User: The target is a bacterial four-helix bundle copper-binding protein: MIDMSSNNDCPHCCRECIDICTLCAQAVARNSRNLAAICALCADICDWCAEQCGAHDHEHCRKCAEACRACAESCREMAA

The starting antibody Fv, numbered sequentially along each chain, is: VH: QVQLTESGPGLVAPSQSLSITCTVSGFKVIVYRFHWVRQPPGKGLEWLVVIYTSGRTYYNSALKSRLSISKDNSKSQVFLKMNSLQTDDTAMYYCARYSAFDYWGQGTTLTVSS VL: DIELTQSPATLSVTPGDSVSLSCRASQSVDDPEHWYQQKSHESPRLLIKYAHEQISGIPSRFSGSGSGTDFTLSINSVETEDFGMYFCQQYDWTGVTFGGGTKLEIK

Here is the predicted structure of the unmutated complex.
């Protein structure tokens, strides 16, 4: 029997990635004094989420991993 | 162009400490994680340590008591220190970045010999 | 804590042969698995990430498959520049493990 409810962190980490990406974008828009720290956290969380989702061969997990990688890359560019 | 370059002392005596530096260019250190990996002559790869963008660190448990990693974001440098060197610490030492190690330095050789 | 066993330790082939390299984890993993190539006197190079994902700039003759405990790197029609060492890696957030490596050499 396949346990379809077994440990899948992908939906939860995707929500966190979206939340931190939103904060990062808002920090950029207001020229936050804390932009470097926010971007560092965003990169960690989004890379972690991309890793968790990318380890699974499932369509929504692959799409989440791709989005998280894109967000992490945006955060790296904005910290420049 | 992304580049990582290791530099270290080359030759050290047993019981002394190693200090090696990874200098990066083409990207900002603050937003990437970094690893140190070593390879004894003719042998495989051994992961040593990671430093995350937040500054959080995790160590190879067998070597944890002898290792430390740090970084200087403003100088674009990552540092490895290893205490109590023995001859079996002789290896090529690499820095690498990210989770899939997409960029590696060319490595720096450490020889521990009296 | 996870051990990765690569087999065979050495694989002797003629250019044009197709080969498969095995990487086996001591327990089932949900964490990322990656493959690296290392030629003589060079740093390792990333070939495949997340068990199967292609890397820009890596020839399409390299492919990866597997999940859980058993992972495979396949090289379709080996070329002379492919000879060298191949390592698998399991990436966990708090620790990283490499396999012992497979040497691909000319027969």
């Amino acid at each position: 029997m396949i346990d379809m409810s077994s440990n899948n962190d992908c939906p939860h980490c995707c929500r966190e990635c979206i939340d931190i990406c939103t904060l990062c974008a808002q920090a950029v828009a207001r020229n936050s004094r804390n932009l470097a720290a926010i971007c560092a956290l965003c990169a960690d969380i989004c890379d972690w989420c991309a890793e968790q989702c990318g380890a699974h061969d499932h369509e929504h997990c692959r799409k989440c991993a791709e989005a998280c990688r894109a967000c992490a890359e945006s955060c790296r560019e904005m910290a420049a | 162009q992304v580049q990582l370059t290791e530099s270290g002392p080359g030759l050290v005596a047993p019981s002394q400490s190693l200090s090696i530096t990874c200098t990066v260019s083409g990207f900002k250190v603050i937003v990437y994680r970094f690893h140190w990996v070593r390879q004894p002559p003719g042998k495989g790869l051994e992961w040593l340590v990671v430093i995350y963008t937040s500054g959080r660190t995790y160590y190879n448990s067998a070597l944890k008591s002898r290792l430390s990693i740090s970084k200087d974001n403003s100088k674009s440098q990552v540092f490895l220190k290893m205490n109590s060197l023995q001859t079996d610490d002789t290896a090529m030492y690499y820095c690498a970045r990210y989770s899939a190690f997409d960029y590696w330095g060319q490595g720096t050789t450490l020889t521990v010999s009296s | 804590d996870i051990e990765l066993t690569q087999s065979p330790a050495t694989l002797s082939v003629t250019p044009g042969d197709s080969v498969s390299l095995s990487c086996r984890a001591s327990q089932s993993v949900d964490d990322p698995e990656h493959w690296y190539q290392q030629k003589s006197h060079e740093s390792p190079r990333l070939l495949i990430k997340y068990a199967h994902e292609q890397i820009s700039g890596i020839p399409s003759r390299f492919s990866g498959s597997g999940s859980g405990t058993d992972f495979t790197l396949s090289i379709n029609s080996v070329e002379t520049e492919d000879f060298g060492m191949y390592f698998c890696q399991q990436y966990d957030w708090t620790g990283v493990t490499f396999g012992g490596g497979t040497k691909l050499e000319i027969k």

Reply: None of these binders has been made or tested, so all structures and binding outcomes are predictions.

User: What happens with heavy Thr53Gln/Ser54Leu plus light Asp31Tyr?

Reply: Heavy Thr53 hydrogen-bonds to target Ala40 and Asp44, heavy Ser54's backbone bonds to Asp44, and light Asp31 grazes target Ala55. The calculation favors this variant, which becomes the running best. Gln53 reaches target Asp47, Leu54 packs against target Leu41, and Tyr31 hydrogen-bonds to target Gln52, though heavy Arg33 loses its salt bridge to Asp47. Longer reach and hydrophobic packing may help, but no mutation can be credited alone.

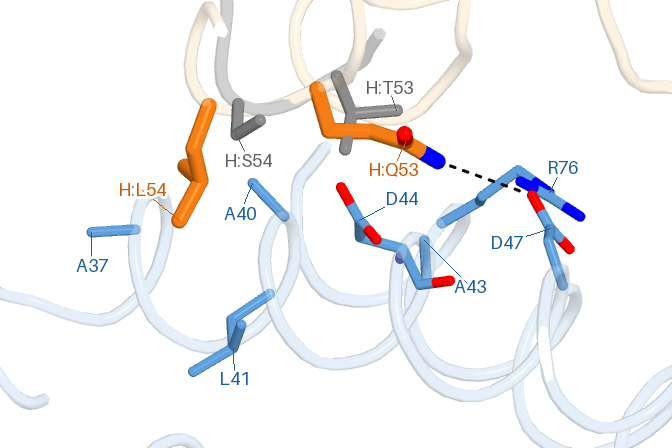
Heavy Thr53Gln/Ser54Leu near target Ala40, Leu41, Asp44 and Asp47, with old side chains gray, new ones orange and target residues blue. Each close-up shows one of several predicted models, with close polar atoms joined by dashes; the text counts only contacts that most of the models share.

User: What about heavy Arg56Tyr?

Reply: Arg56, in CDR-H2, has no stable contact with the target. Predicted binding is about unchanged, so the running best stays. Tyrosine finds no partner either, which probably explains the indifference.

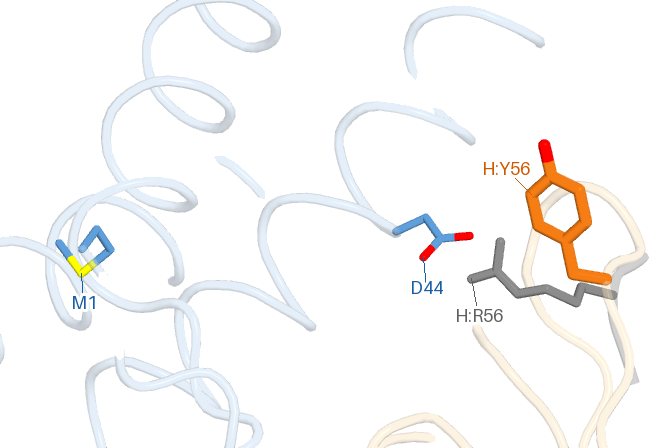
Heavy Arg56Tyr with target Met1 and Asp44.

User: And heavy Leu54Ile/Arg56His/Ser99Asp?

Reply: Leu54 touches target Leu41, Arg56 is unengaged, and Ser99 hydrogen-bonds to target Glu51. The calculation has no real preference, and the mutations are dropped. Ile54 packs on target Ala40 and Leu41 and bonds to Asp44 through its backbone, while His56 and Asp99 make no lasting contact. Gains and losses may cancel.

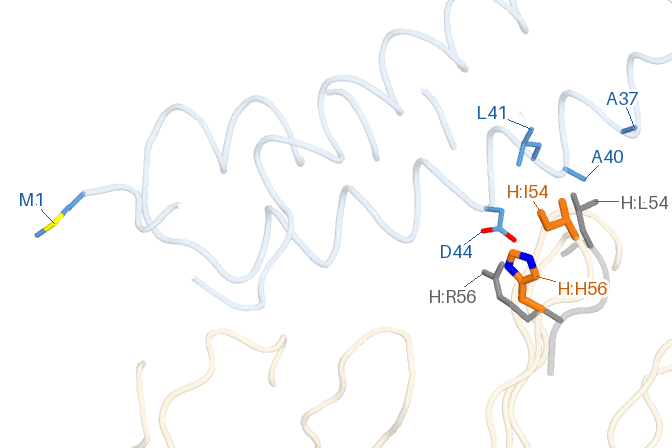
Heavy Leu54Ile/Arg56His near target Ala40, Leu41 and Asp44.

User: How does heavy Leu54Phe fare?

Reply: It replaces the leucine resting on target Leu41. This variant is expected to be a far weaker binder. No reliable binding pose emerges, so there are no contacts to interpret, but the rigid ring may be too bulky against this helix.

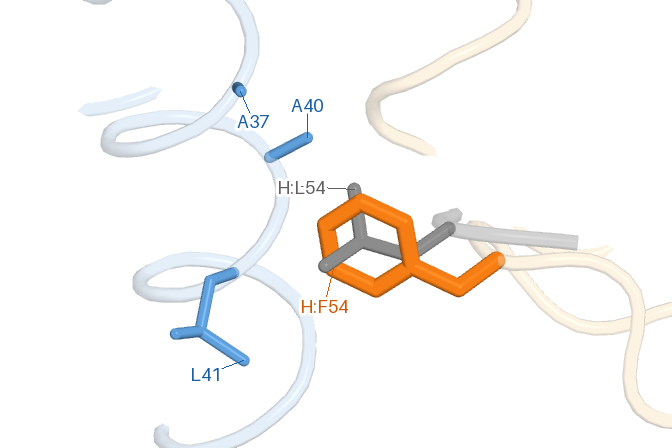
Heavy Leu54Phe beside target Ala37, Ala40 and Leu41.

User: What does heavy Ala100Pro do?

Reply: Ala100, in CDR-H3, makes no steady target contact. The variant is favored by the calculation and becomes the running best. Proline stays clear of the target too, but the pose shifts: heavy Arg33 regains target Asp47 and heavy Tyr52 packs on it, while heavy Ser99 loses target Glu51 and light Glu53 loses target Arg69. Proline may act indirectly, by constraining the loop.

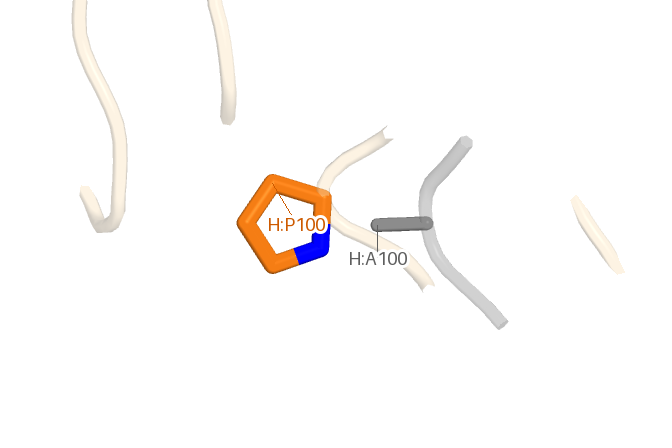
Heavy Ala100Pro, with no target residue near enough to draw.

User: What about light Tyr31Phe?

Reply: In the current pose, Tyr31 of CDR-L1 lies against target Arg62. Removing its hydroxyl gives a weaker expected binder, so tyrosine stays. Phe31 packs on target Ala55 instead. A polar group may suit this site, although no lost hydrogen bond accounts for the result.

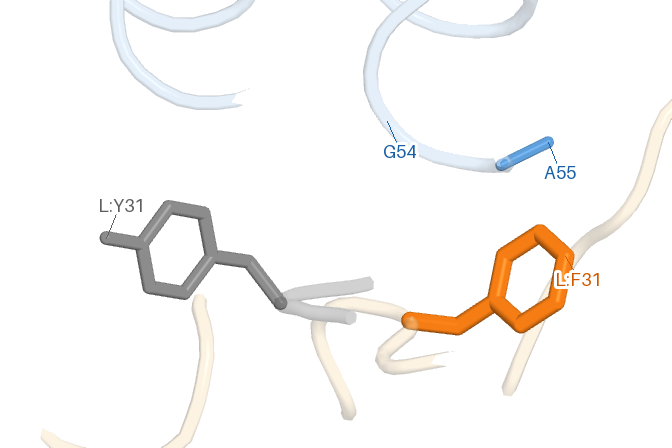
Light Tyr31Phe with target Gly54 and Ala55, the old binder overlaid on the new pose.

User: And its neighbor, light Asp30Val?

Reply: Asp30 forms a salt bridge with target Arg62 but sits near the like-charged target Asp57. The variant is expected to be a stronger binder and is the new running best. Val30 only brushes target Gly54, and light Glu53 recovers its salt bridge with target Arg69. Relief from repulsion plausibly outweighs the lost Arg62 pairing.

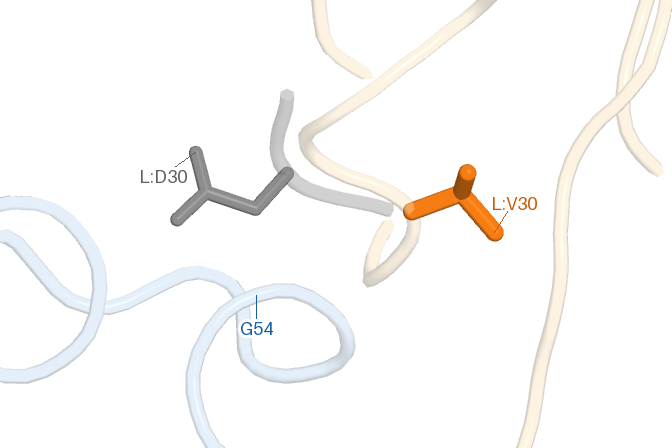
Light Asp30Val near target Gly54, the old binder overlaid on the new pose.

User: What comes of heavy Arg33Lys?

Reply: Arg33, in CDR-H1, forms salt bridges with target Asp47 and Glu51. The calculation rates the variant about level, and arginine is retained. Lysine pairs only with Glu51, suggesting that a positive charge here may be enough.

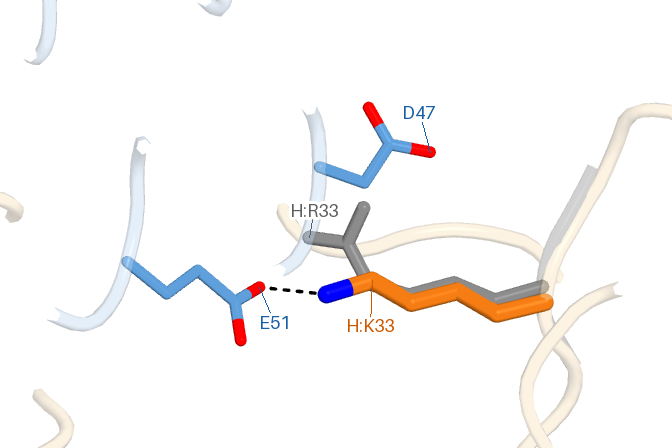
Heavy Arg33Lys with target Asp47 and Glu51.

User: How about heavy Tyr98Asp?

Reply: Tyr98, in CDR-H3, packs on target Arg76 and hydrogen-bonds to it. The calculation favors the mutation, and it is carried forward. Asp98 makes a salt bridge with Arg76, which seems to outweigh both the nearby negative charges of target Asp47 and Glu73 and the loss of light Glu53's bridge to target Arg69.

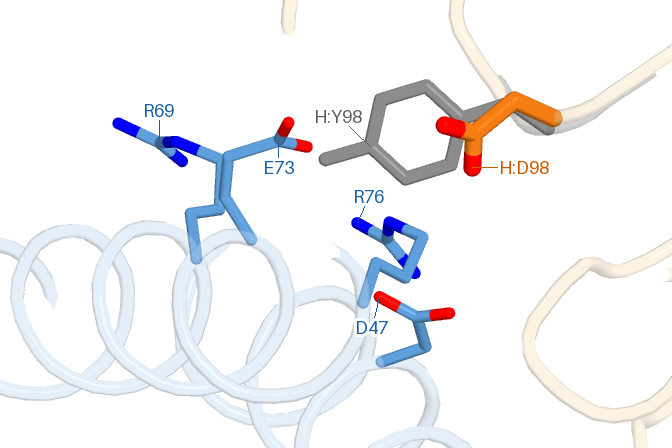
Heavy Tyr98Asp among target Asp47, Arg69, Glu73 and Arg76.

User: What happens with light Val30Ile/Tyr91Glu/Trp93Asp?

Reply: Val30 now rests on target His56 and Asp57, Tyr91 on target Glu51, and Trp93 on target Met4. This combination is strongly disfavored by the calculation and is discarded. The pose shifts, with Ile30 adding target Gly54 and Arg62 and Asp93 touching target Ala55. Glu91 sits against the like-charged Glu51, which loses its salt bridge to heavy Arg33. That repulsion is a plausible cause, though it isn't isolated.

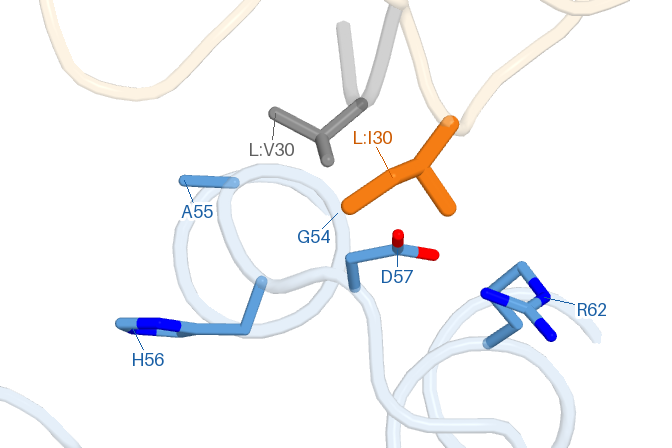
Light Val30Ile near target Gly54, His56, Asp57 and Arg62.

User: And light Tyr31Asp?

Reply: Tyr31 now packs on target Ala55. Restoring the original aspartate leaves expected binding much the same, so tyrosine remains. Asp31 forms a backbone hydrogen bond with target Gly54 and a salt bridge with target Arg69, apparently a fair exchange for the ring's packing.

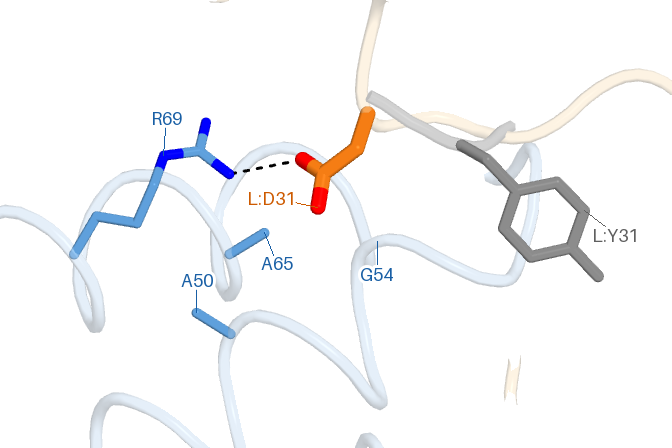
Light Tyr31Asp with target Gly54 and Arg69, the old binder overlaid on the new pose.

User: What about heavy Ile30Val/Tyr52Arg with light Tyr31Val?

Reply: Heavy Ile30 covers target Ala36 and Ala40, heavy Tyr52 lies across target Asp44, Asp47 and Trp48, and light Tyr31 touches target Ala55. A weaker binder is expected, so the running best holds. Arg52 gains salt bridges with target Asp44 and Glu51, but heavy Val30 loses Ala36, light Val31 hardly reaches the target, and heavy Gln53 loses hydrogen bonds. Poorer fit may outweigh the charge pairing, but the blame can't be apportioned.

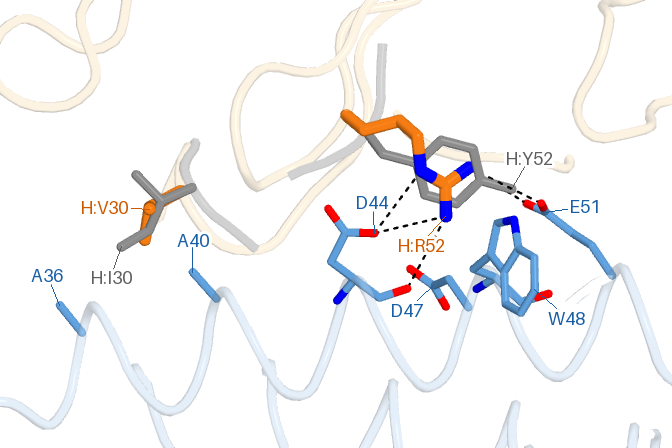
Heavy Ile30Val/Tyr52Arg near target Ala36, Ala40, Asp44, Trp48 and Glu51.

User: How does light Trp93Asn fare?

Reply: Trp93, in CDR-L3, leans on Met4 near the target's N-terminus. The variant is neither favored nor disfavored, and it is not adopted. Asn93 has no persistent contact, so the Met4 packing probably contributes little.

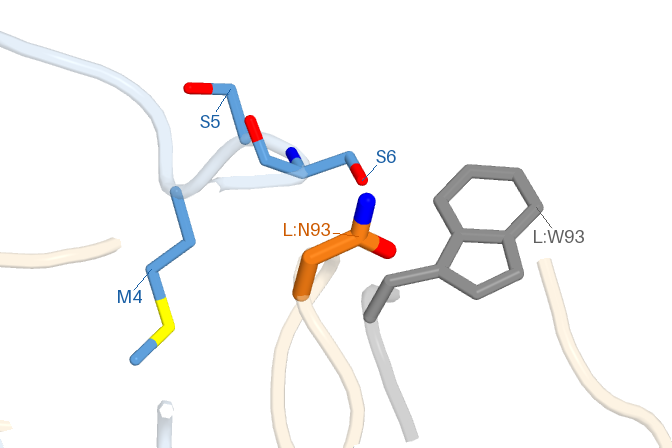
Light Trp93Asn near target Met4, Ser5 and Ser6.

User: And heavy Tyr52Leu?

Reply: Tyr52, in CDR-H2, spans target Asp44, Asp47 and Trp48. The calculation disfavors the swap, so tyrosine stays. Leucine only skims Asp44 and Trp48, and heavy Arg33 loses its bridge to Asp47. The broad ring likely fills this surface and supports neighboring contacts.

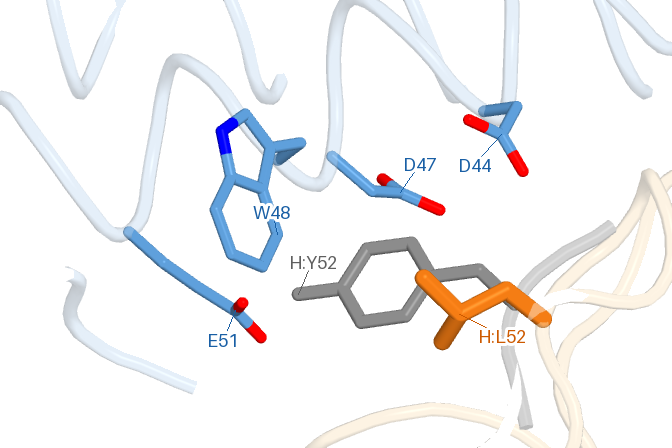
Heavy Tyr52Leu with target Asp44, Asp47, Trp48 and Glu51.

User: What does heavy Leu54Ala do?

Reply: Leu54 now packs on target Ala40, Leu41 and Asp44, and its backbone bonds to Asp44. The variant is expected to be a weaker binder and is set aside. Alanine keeps the Asp44 contacts but loses Ala40 and Leu41, so it seems too small for this hydrophobic patch.

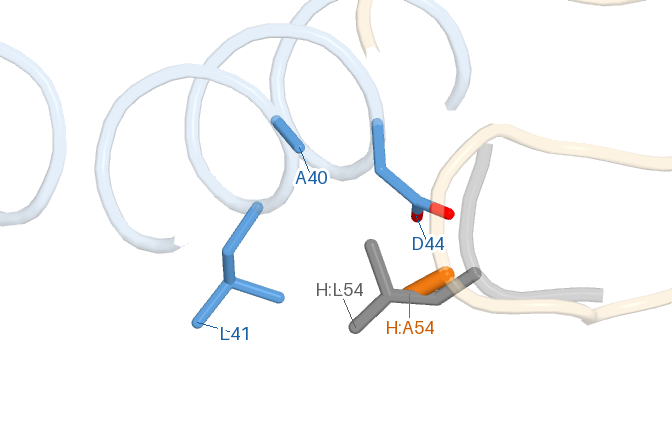
Heavy Leu54Ala beside target Ala40, Leu41 and Asp44.

User: What about heavy Lys28Arg?

Reply: Lys28, in CDR-H1, touches Ala79 near the target's C-terminus. Predicted binding hardly moves, and lysine is kept. Arginine adds a hydrogen bond to Ala79's backbone, which may be too exposed to matter.

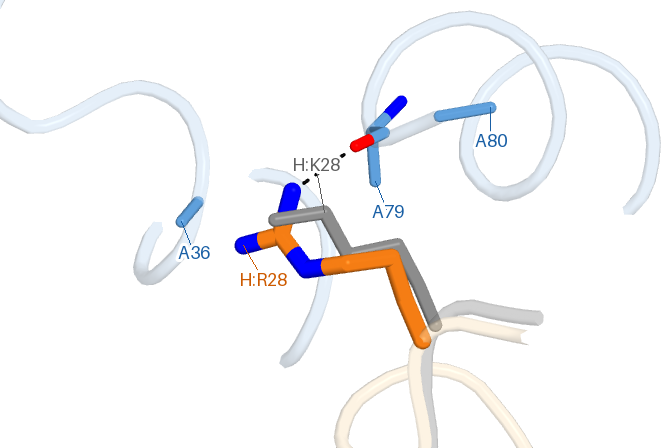
Heavy Lys28Arg near target Ala36, Ala79 and Ala80.

User: Which design is best overall?

Reply: It carries heavy Thr53Gln/Ser54Leu/Tyr98Asp/Ala100Pro and light Asp30Val/Asp31Tyr. It is expected to be a much stronger binder than the starting antibody, though the modelled interface is only moderately certain.

Its sequence is: VH: QVQLTESGPGLVAPSQSLSITCTVSGFKVIVYRFHWVRQPPGKGLEWLVVIYQLGRTYYNSALKSRLSISKDNSKSQVFLKMNSLQTDDTAMYYCARDSPFDYWGQGTTLTVSS VL: DIELTQSPATLSVTPGDSVSLSCRASQSVVYPEHWYQQKSHESPRLLIKYAHEQISGIPSRFSGSGSGTDFTLSINSVETEDFGMYFCQQYDWTGVTFGGGTKLEIK

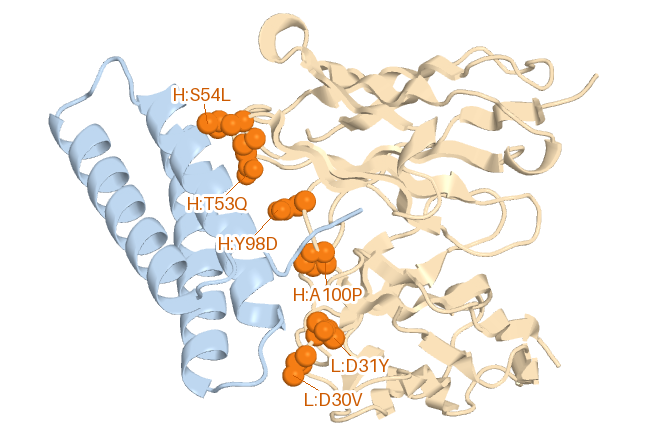
The final complex, with the target pale blue, the binder pale orange and the mutated side chains as orange spheres.

User: What does this target want from a binder?

Reply: The modelled interface centers on the target helix running from Ala36 to Ala55, together with Arg76. The predictions favor a medium-sized aliphatic residue at heavy 54 against Ala40 and Leu41, and tyrosine at heavy 52 across Asp44, Asp47 and Trp48. They also favor aspartate at heavy 98 facing Arg76, proline at heavy 100, and uncharged valine at light 30 near Asp57.

Arginine or lysine serves at heavy 33 beside Glu51, and tyrosine or aspartate at light 31. Heavy Gln53 hydrogen-bonds along the helix and heavy Ile30 covers Ala36 and Ala40, though neither is varied alone. Heavy 28, heavy 56 and light 93 tolerate the single substitutions tried.

The predictions argue against phenylalanine or alanine at heavy 54, leucine at heavy 52 and phenylalanine at light 31. With less certainty, they also discourage an acidic residue at light 91, against target Glu51.